Q: The target is a reverse transcriptase zinc-binding domain-containing protein from Rhizopus.

Target sequence: MFSFNPNSQITNISPNNWKAFINSPMHHIPRNVWYRLLHKKLSTRANLHRIIPAKVDDDYCQLCKLPETEQHMLFTCIQKQDLWNAAFKKYLSNPKDPNCSSIFEDLSTLRLSKYYILHYHDKFTIYGFFATVIRFIWKAHWQQFFEQTPVVDEIVLNQIQKELLKLSAYNSLC

Starting minibinder sequence: DDDDIEELFRILEKIIAKMSDNKDPKKRFMEFLEELWRQYEREDGVDKDDIAWALIGLVEYWEMRK

Here is the predicted structure of the unmutated complex.
């Protein structure tokens, strides 16, 4: 909001990579989530504990019992690792076994050139892929938080598949 | 900026108007939203941009629930 200035403290992102992020087609929700990741402004449990302690009484991921940093929230939580692993196996040619800490670093610096989409799935971009996985991880995270229902990997992967098909159809028309 | 904040609060008012019946998940969401809003409106409040970012995240989740 008042701190939407992209030039604050983001020193590891090249101008070309910024342009690629801004210009790549993706849904507005994951674009905004990814933008917050770039600015270190995700509403992690650690941040929520600081700003609304009456509703959030500690910093720890309730599943892993580790501090819920941005890296943990979207990537290294065991629940999120399972989702990233399944998405990579289905849609990327390399790497097949991702390191979720490396995914966090690569998405935080927009260094995505090492990721290759399987030839059969080449109608969406790598930015579109990562945005779509982020979108449904974000949804699953808050659904579990508010509805207290377990995340079912197959449901999330089906949501990702449906959205990637929509994104592929949109890119074919543009 | 101020246009983004005004848009956020317009969206939040729409969500609140639709939540008149408090079910368990909607009640938890509403209470969370209300506490963030209360902290945002404090005269001695700090971290207002972090609170605004958290409110945006709740709106995104609520939109995706459909």
């Amino acid at each position: 909001m008042f701190s939407f200035n992209p030039n604050s403290q983001i020193t590891n992102i090249s101008p070309n990579n910024w342009k690629a992020f801004i210009n790549s087609p993706m849904h507005h929700i994951p674009r905004n989530v990814w933008y917050r990741l770039l600015h270190k402004k995700l509403s992690t449990r650690a941040n929520l504990h600081r700003i609304i302690p009456a509703k959030v009484d500690d910093d720890y991921c309730q599943l892993c019992k580790l501090p819920e940093t941005e890296q943990h929230m979207l990537f290294t939580c065991i629940q999120k690792q399972d989702l990233w692993n399944a998405a990579f196996k289905k849609y990327l040619s390399n790497p097949k076994d991702p390191n979720c800490s490396s995914i966090f670093e690569d998405l935080s610096t927009l260094r995505l050139s090492k990721y290759y989409i399987l030839h059969y799935h080449d109608k969406f971009t790598i930015y579109g892929f990562f945005a779509t996985v982020i979108r449904f991880i974000w949804k699953a995270h808050w659904q579990q938080f508010f509805e207290q229902t377990p995340v079912v990997d197959e449901i999330v992967l089906n949501q990702i598949q449906k959205e990637l098909l929509k994104l592929s159809a949109y890119n074919s028309l543009c | 900026d101020d246009d983004d904040i005004e848009e956020l609060f317009r969206i939040l008012e729409k969500i609140i108007a639709k939540m008149s019946d408090n079910k368990d998940p909607k009640k938890r969401f509403m209470e969370f939203l209300e506490e963030l809003w209360r902290q945002y409106e404090r005269e001695d409040g700090v971290d207002k941009d972090d609170i605004a970012w958290a409110l945006i995240g709740l709106v995104e989740y609520w939109e995706m629930r459909k």

A: All structures and binding outcomes here are computed, not measured.

Q: What's the predicted outcome of Glu60Asp in the binder?

A: A reduction, so the starting design remains the running best. In helix 3, Glu60 forms a salt bridge with target Arg36 and a hydrogen bond to Trp138. Aspartate, probably too short to reach them, bonds to target Asn32 instead.

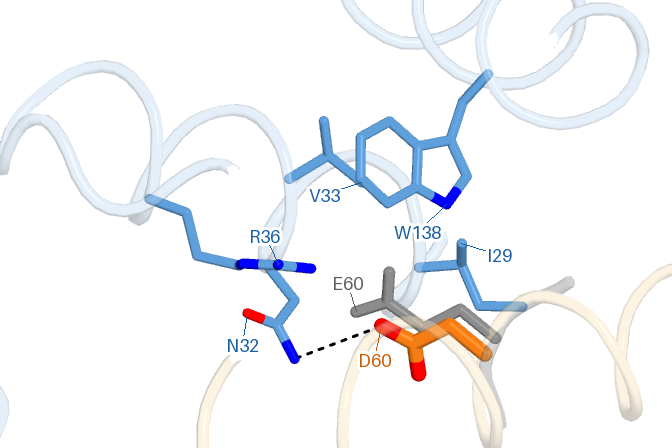
Glu60Asp, with the old side chain gray, the new one orange and target residues, including Asn32, Arg36 and Trp138, blue. Throughout, dashed lines are the polar contacts of just the one model drawn; a bond that most other predictions lack is treated as absent in the text.

Q: Would Phe32Gln be expected to raise or lower binding?

A: Lower it sharply, most likely. Phe32, in helix 2, nestles among target Leu48, Ile52, Lys55, Val56, Phe145 and Phe146. The mutant cannot be placed reliably, suggesting that polar glutamine suits this greasy patch poorly.

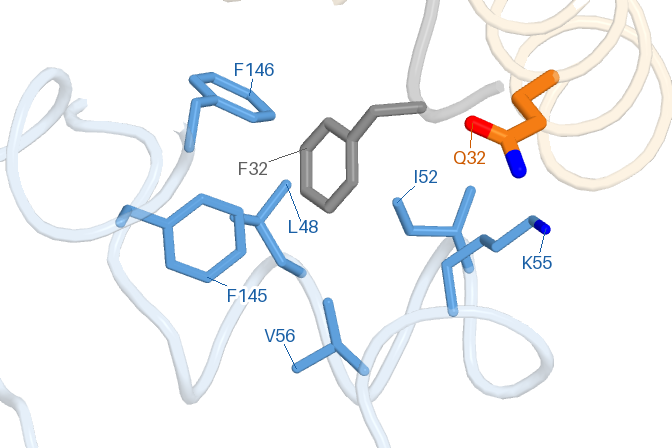
Phe32Gln laid onto the earlier pose, near target Ile52, Phe145 and Phe146.

Q: How does Asp2Ala compare with the running best in predicted affinity?

A: It matches closely and is not kept. Neither side chain at this helix 1 position makes lasting contact with the target.

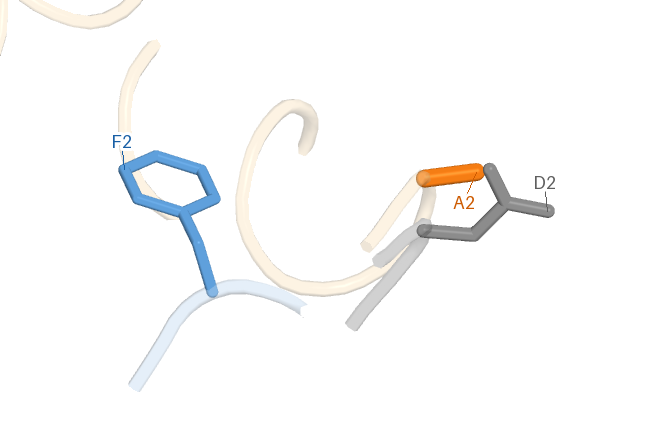
Asp2Ala, with target Phe2.

Q: Is Leu36Ile predicted to outperform the running best?

A: No, it underperforms badly. Leu36, in helix 2, rests against target Ile51 and Ile52, while the mutant has no dependable docking position. Isoleucine is similarly hydrophobic, so its branching near the backbone may be the problem.

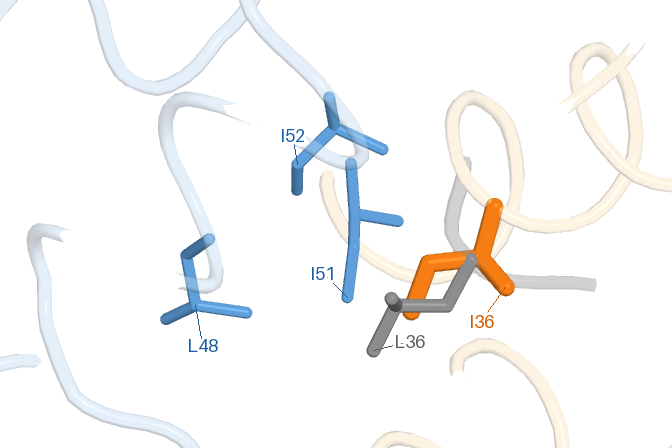
Leu36Ile, with target Leu48, Ile51 and Ile52.

Q: With Leu8Lys and Gly57Arg together, is predicted binding increased, decreased or unchanged?

A: Greatly decreased, with no clear binding arrangement. Gly57, in helix 3, grazes target Arg36 and Trp138, so arginine could bring crowding and charge repulsion. Leu8, in helix 1, has no regular target partner, though lysine might disturb the binder's fold. Either mutation could be responsible.

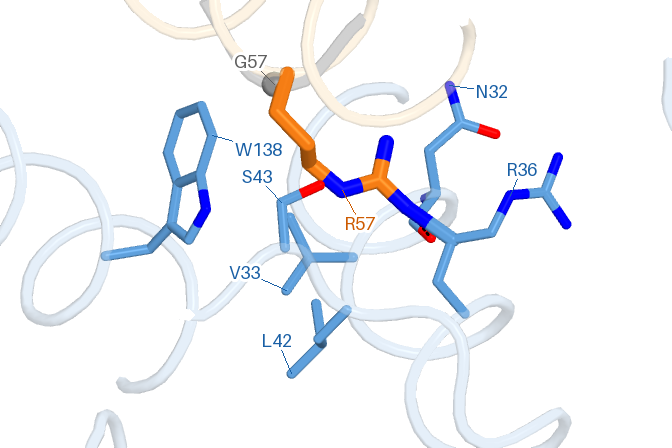
Gly57Arg, with target residues including Arg36 and Trp138.

Q: What's the computed outcome of Tyr61Ile with Met64Leu?

A: A large reduction. In helix 3, position 61 loses its hydrogen bond to target Glu147 and its contact with Gln143. Position 64 loses target Arg135 and a backbone hydrogen bond to Lys139. Shorter reach may hurt at both sites, but their effects cannot be separated.

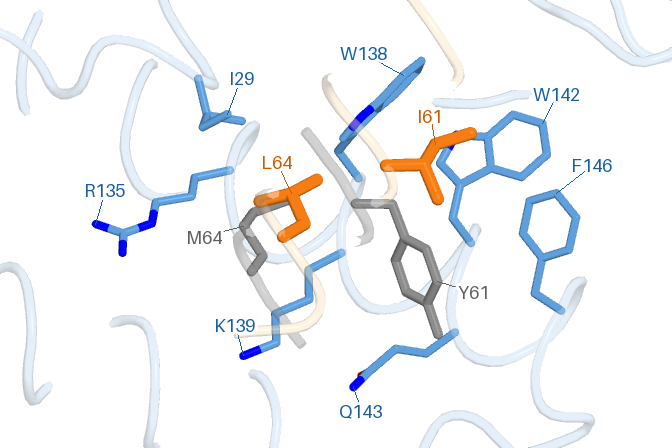
Tyr61Ile and Met64Leu, with target residues including Arg135, Lys139 and Gln143.

Q: Would Arg28Asn raise or lower binding?

A: Neither, by prediction, so arginine stays. From helix 2, it hydrogen-bonds to the backbone of target Phe145 and Phe146, whereas asparagine only brushes Phe146. Those bonds appear dispensable.

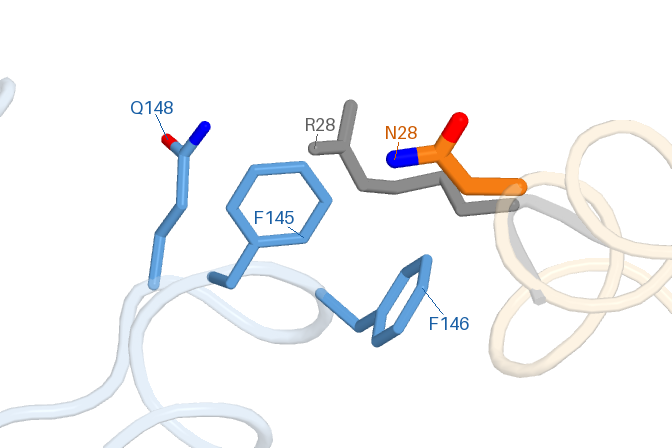
Arg28Asn, with target Phe145, Phe146 and Gln148.

Q: How does Trp53Asn compare in modelled affinity?

A: It outperforms the running best and is carried forward. Trp53, in helix 3, lies against target Phe4, Tyr35, Arg36 and Lys41, while asparagine keeps only Arg36. Lost contacts don't explain a gain, but a small polar residue may sit more comfortably beside these charged groups.

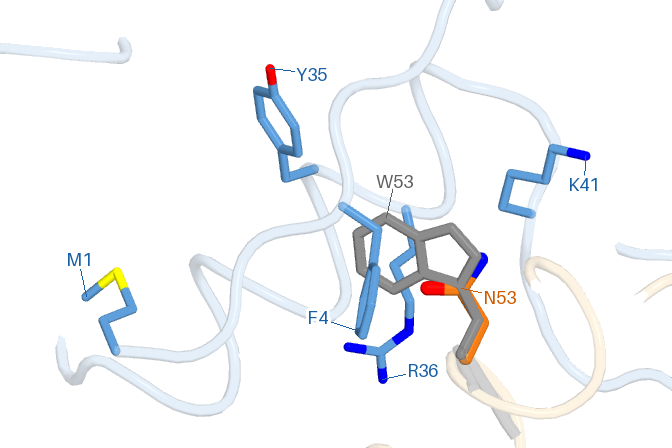
Trp53Asn, with target Phe4, Tyr35, Arg36 and Lys41.

Q: Is Glu31Ala with Phe32Tyr expected to beat that new running best?

A: No, it is on par, and neither is kept. Ala31 gives up a salt bridge to target Lys55. Tyr32 retains most of the ring's packing and hydrogen-bonds to that lysine's backbone. Another aromatic seems acceptable, though the mutations could offset each other.

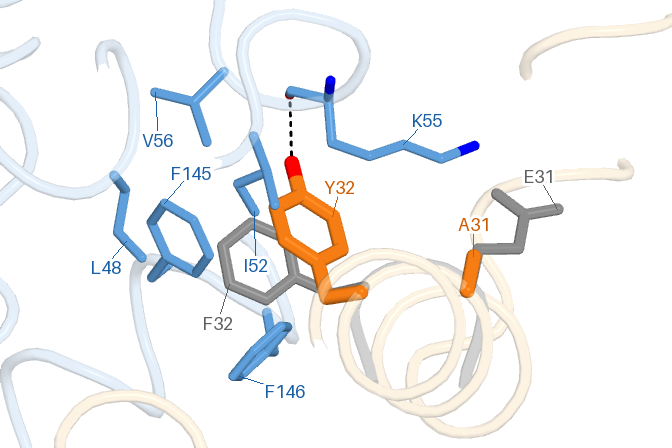
Glu31Ala and Phe32Tyr, with target residues including Ile52, Lys55 and Phe146.

Q: How would you classify predicted binding for Arg28Glu with Leu36Trp?

A: Greatly decreased. Arg28 contacts target Phe145 and Gln148, and Leu36 meets target Ile52, but the mutant's placement is uncertain. Tryptophan may be too bulky, or glutamate may repel target Glu147.

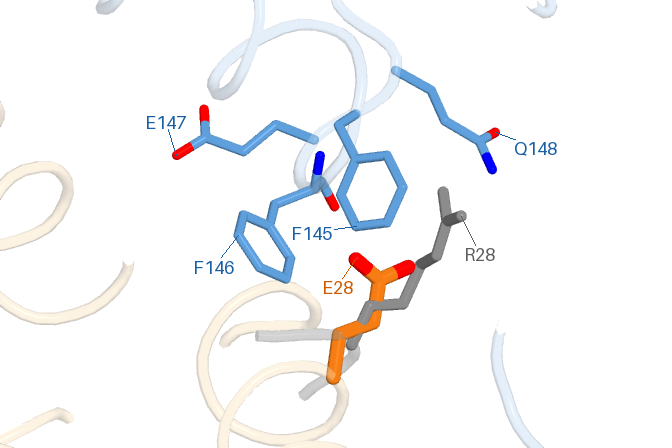
Arg28Glu, with target Phe145, Phe146, Glu147 and Gln148.

Q: What's the predicted outcome of Glu7Asp with Glu60Lys?

A: A reduction. Position 7, in helix 1, stays off the interface. Lys60 touches target Asn32 but loses glutamate's links to Ile29, Arg36 and Trp138. Together with Glu60Asp, this suggests that both charge and length matter.

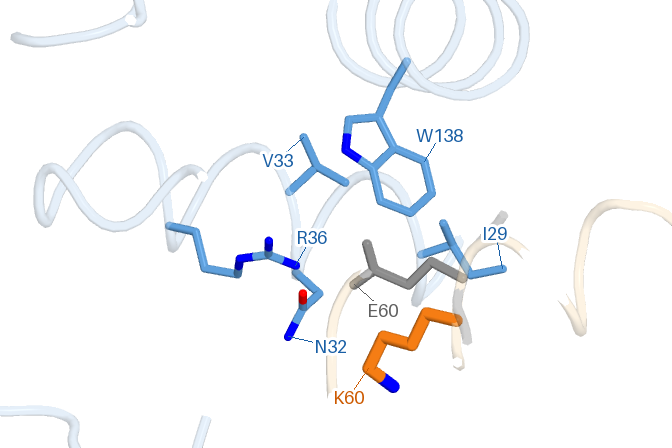
Glu60Lys, with target residues including Asn32, Arg36 and Trp138.

Q: Would Glu35Ile with Leu58His be expected to raise or lower binding?

A: Lower it, by a wide margin. Position 35, in helix 2, still meets target Ile52 and Lys55, and position 58, in helix 3, still meets target Phe146. Elsewhere, bonds to target Lys41 and Trp138 disappear. Removing an acid near lysine, or putting polar histidine against phenylalanine, could be costly.

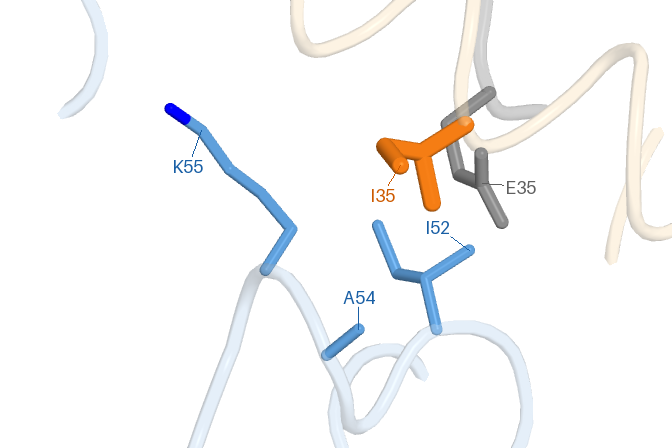
Glu35Ile, with target Ile52, Ala54 and Lys55.

Q: How does Gly57Thr compare in predicted affinity?

A: It surpasses the running best and joins Trp53Asn. Glycine offers only a backbone hydrogen bond to target Trp138. Threonine hydrogen-bonds to target Arg36 and fits against Trp138 and Trp142, apparently filling a space that may be too small for arginine.

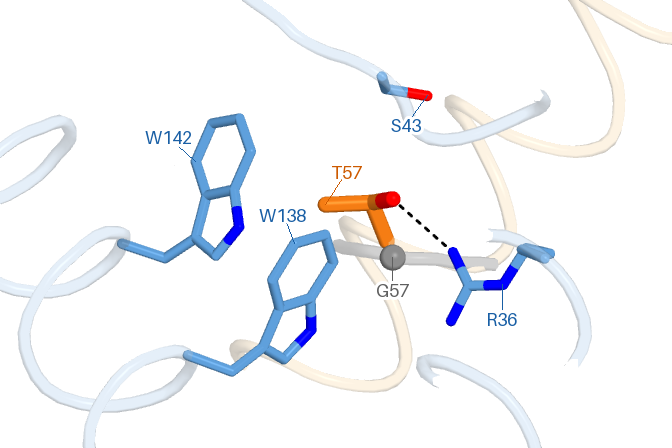
Gly57Thr, with target Arg36, Ser43, Trp138 and Trp142.

Q: Is it fair to expect Asp49Glu to outperform the running best?

A: No, it is predicted to underperform. In helix 3, the longer acid turns a glancing contact with target Lys41 into a salt bridge. However, binder Asp47 switches from Lys41 to target Arg50, so the new bridge comes with a rearrangement. The contacts don't clearly explain the decline.

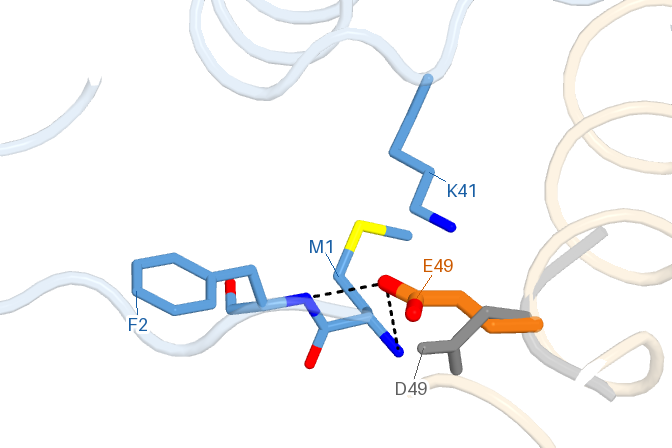
Asp49Glu, with target Met1, Phe2 and Lys41.

Q: With Glu35Tyr, is modelled binding increased, decreased or unchanged?

A: Decreased. Both side chains lean on target Ile52 and Lys55, but binder Asp47 and Asn53 lose bonds to target Lys41. As with Glu35Ile, removing negative charge near Lys55 may contribute.

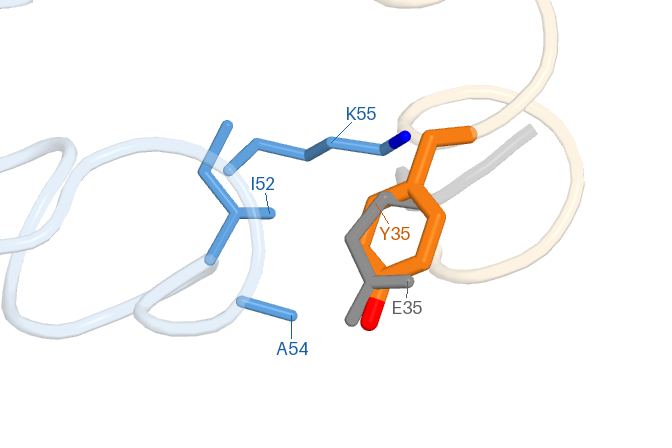
Glu35Tyr, with target Ile52, Ala54 and Lys55.

Q: What's the computed outcome of Pro25Leu with Trp37Lys?

A: An improvement, and both are kept. In helix 2, Leu25 touches target Phe146 and Glu147 just as proline does, and position 37 stays off the interface. Elsewhere, binder Asp4 and Ile56 now reach target Phe2, and binder Asn22 bonds to Glu147. The helices may settle differently, though neither mutation can be credited alone.

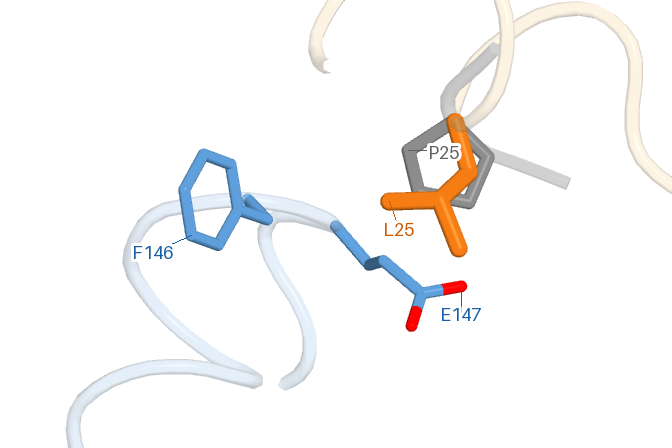
Pro25Leu, with target Phe146 and Glu147.

Q: Would Asn22Ser with Asp24Ile raise or lower binding?

A: Neither is expected, so the running best stands. In the loop, Ser22 loses the hydrogen bond to target Glu147. In helix 2, Ile24 skims target Phe146, where aspartate has no consistent contact. These differences seem minor, or cancel out.

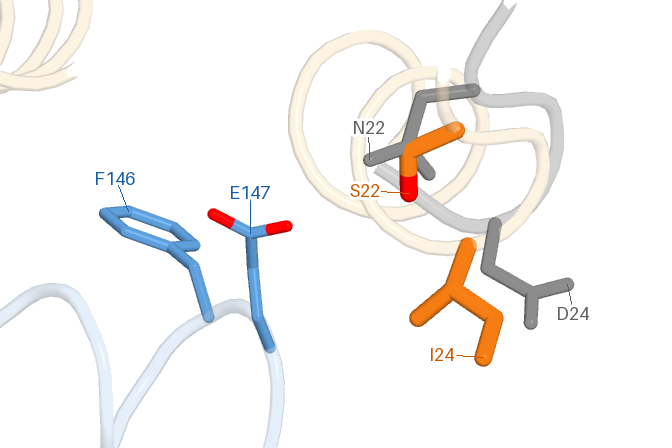
Asn22Ser and Asp24Ile, with target Phe146 and Glu147.

Q: Which design is best overall?

A: The one carrying Pro25Leu, Trp37Lys, Trp53Asn and Gly57Thr, which is predicted to bind far better than the start.

Final sequence: DDDDIEELFRILEKIIAKMSDNKDLKKRFMEFLEELKRQYEREDGVDKDDIANALITLVEYWEMRK

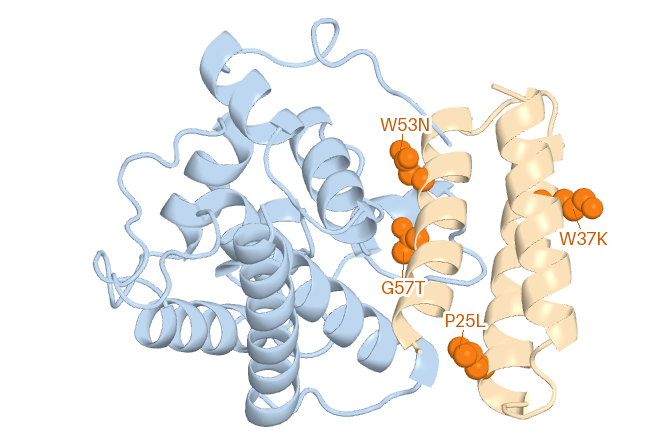
The final complex, with the target pale blue, the binder pale orange and the changed side chains as orange spheres.

Q: What does this target want from a binder?

A: The predictions favor hydrophobic packing around target Ile52 and Phe146, with an aromatic ring at binder position 32, leucine at 36 and probably leucine at 58. Near target Arg36 and Trp138, they favor compact polar residues, Asn53 and Thr57, plus the reach and charge of Glu60. Binder Tyr61 and Met64 are best retained as a pair, as are Leu25 and Lys37, and Glu35 is preferred beside target Lys55.

They disfavor glutamine at 32, isoleucine at 36, tyrosine at 35, a longer acid at 49 and a shorter one at 60. Paired mutations also caution against positive charge at 57 or 60. Fit appears to matter more than added contacts, since shrinking Trp53 helps predicted binding while a new salt bridge from position 49 does not.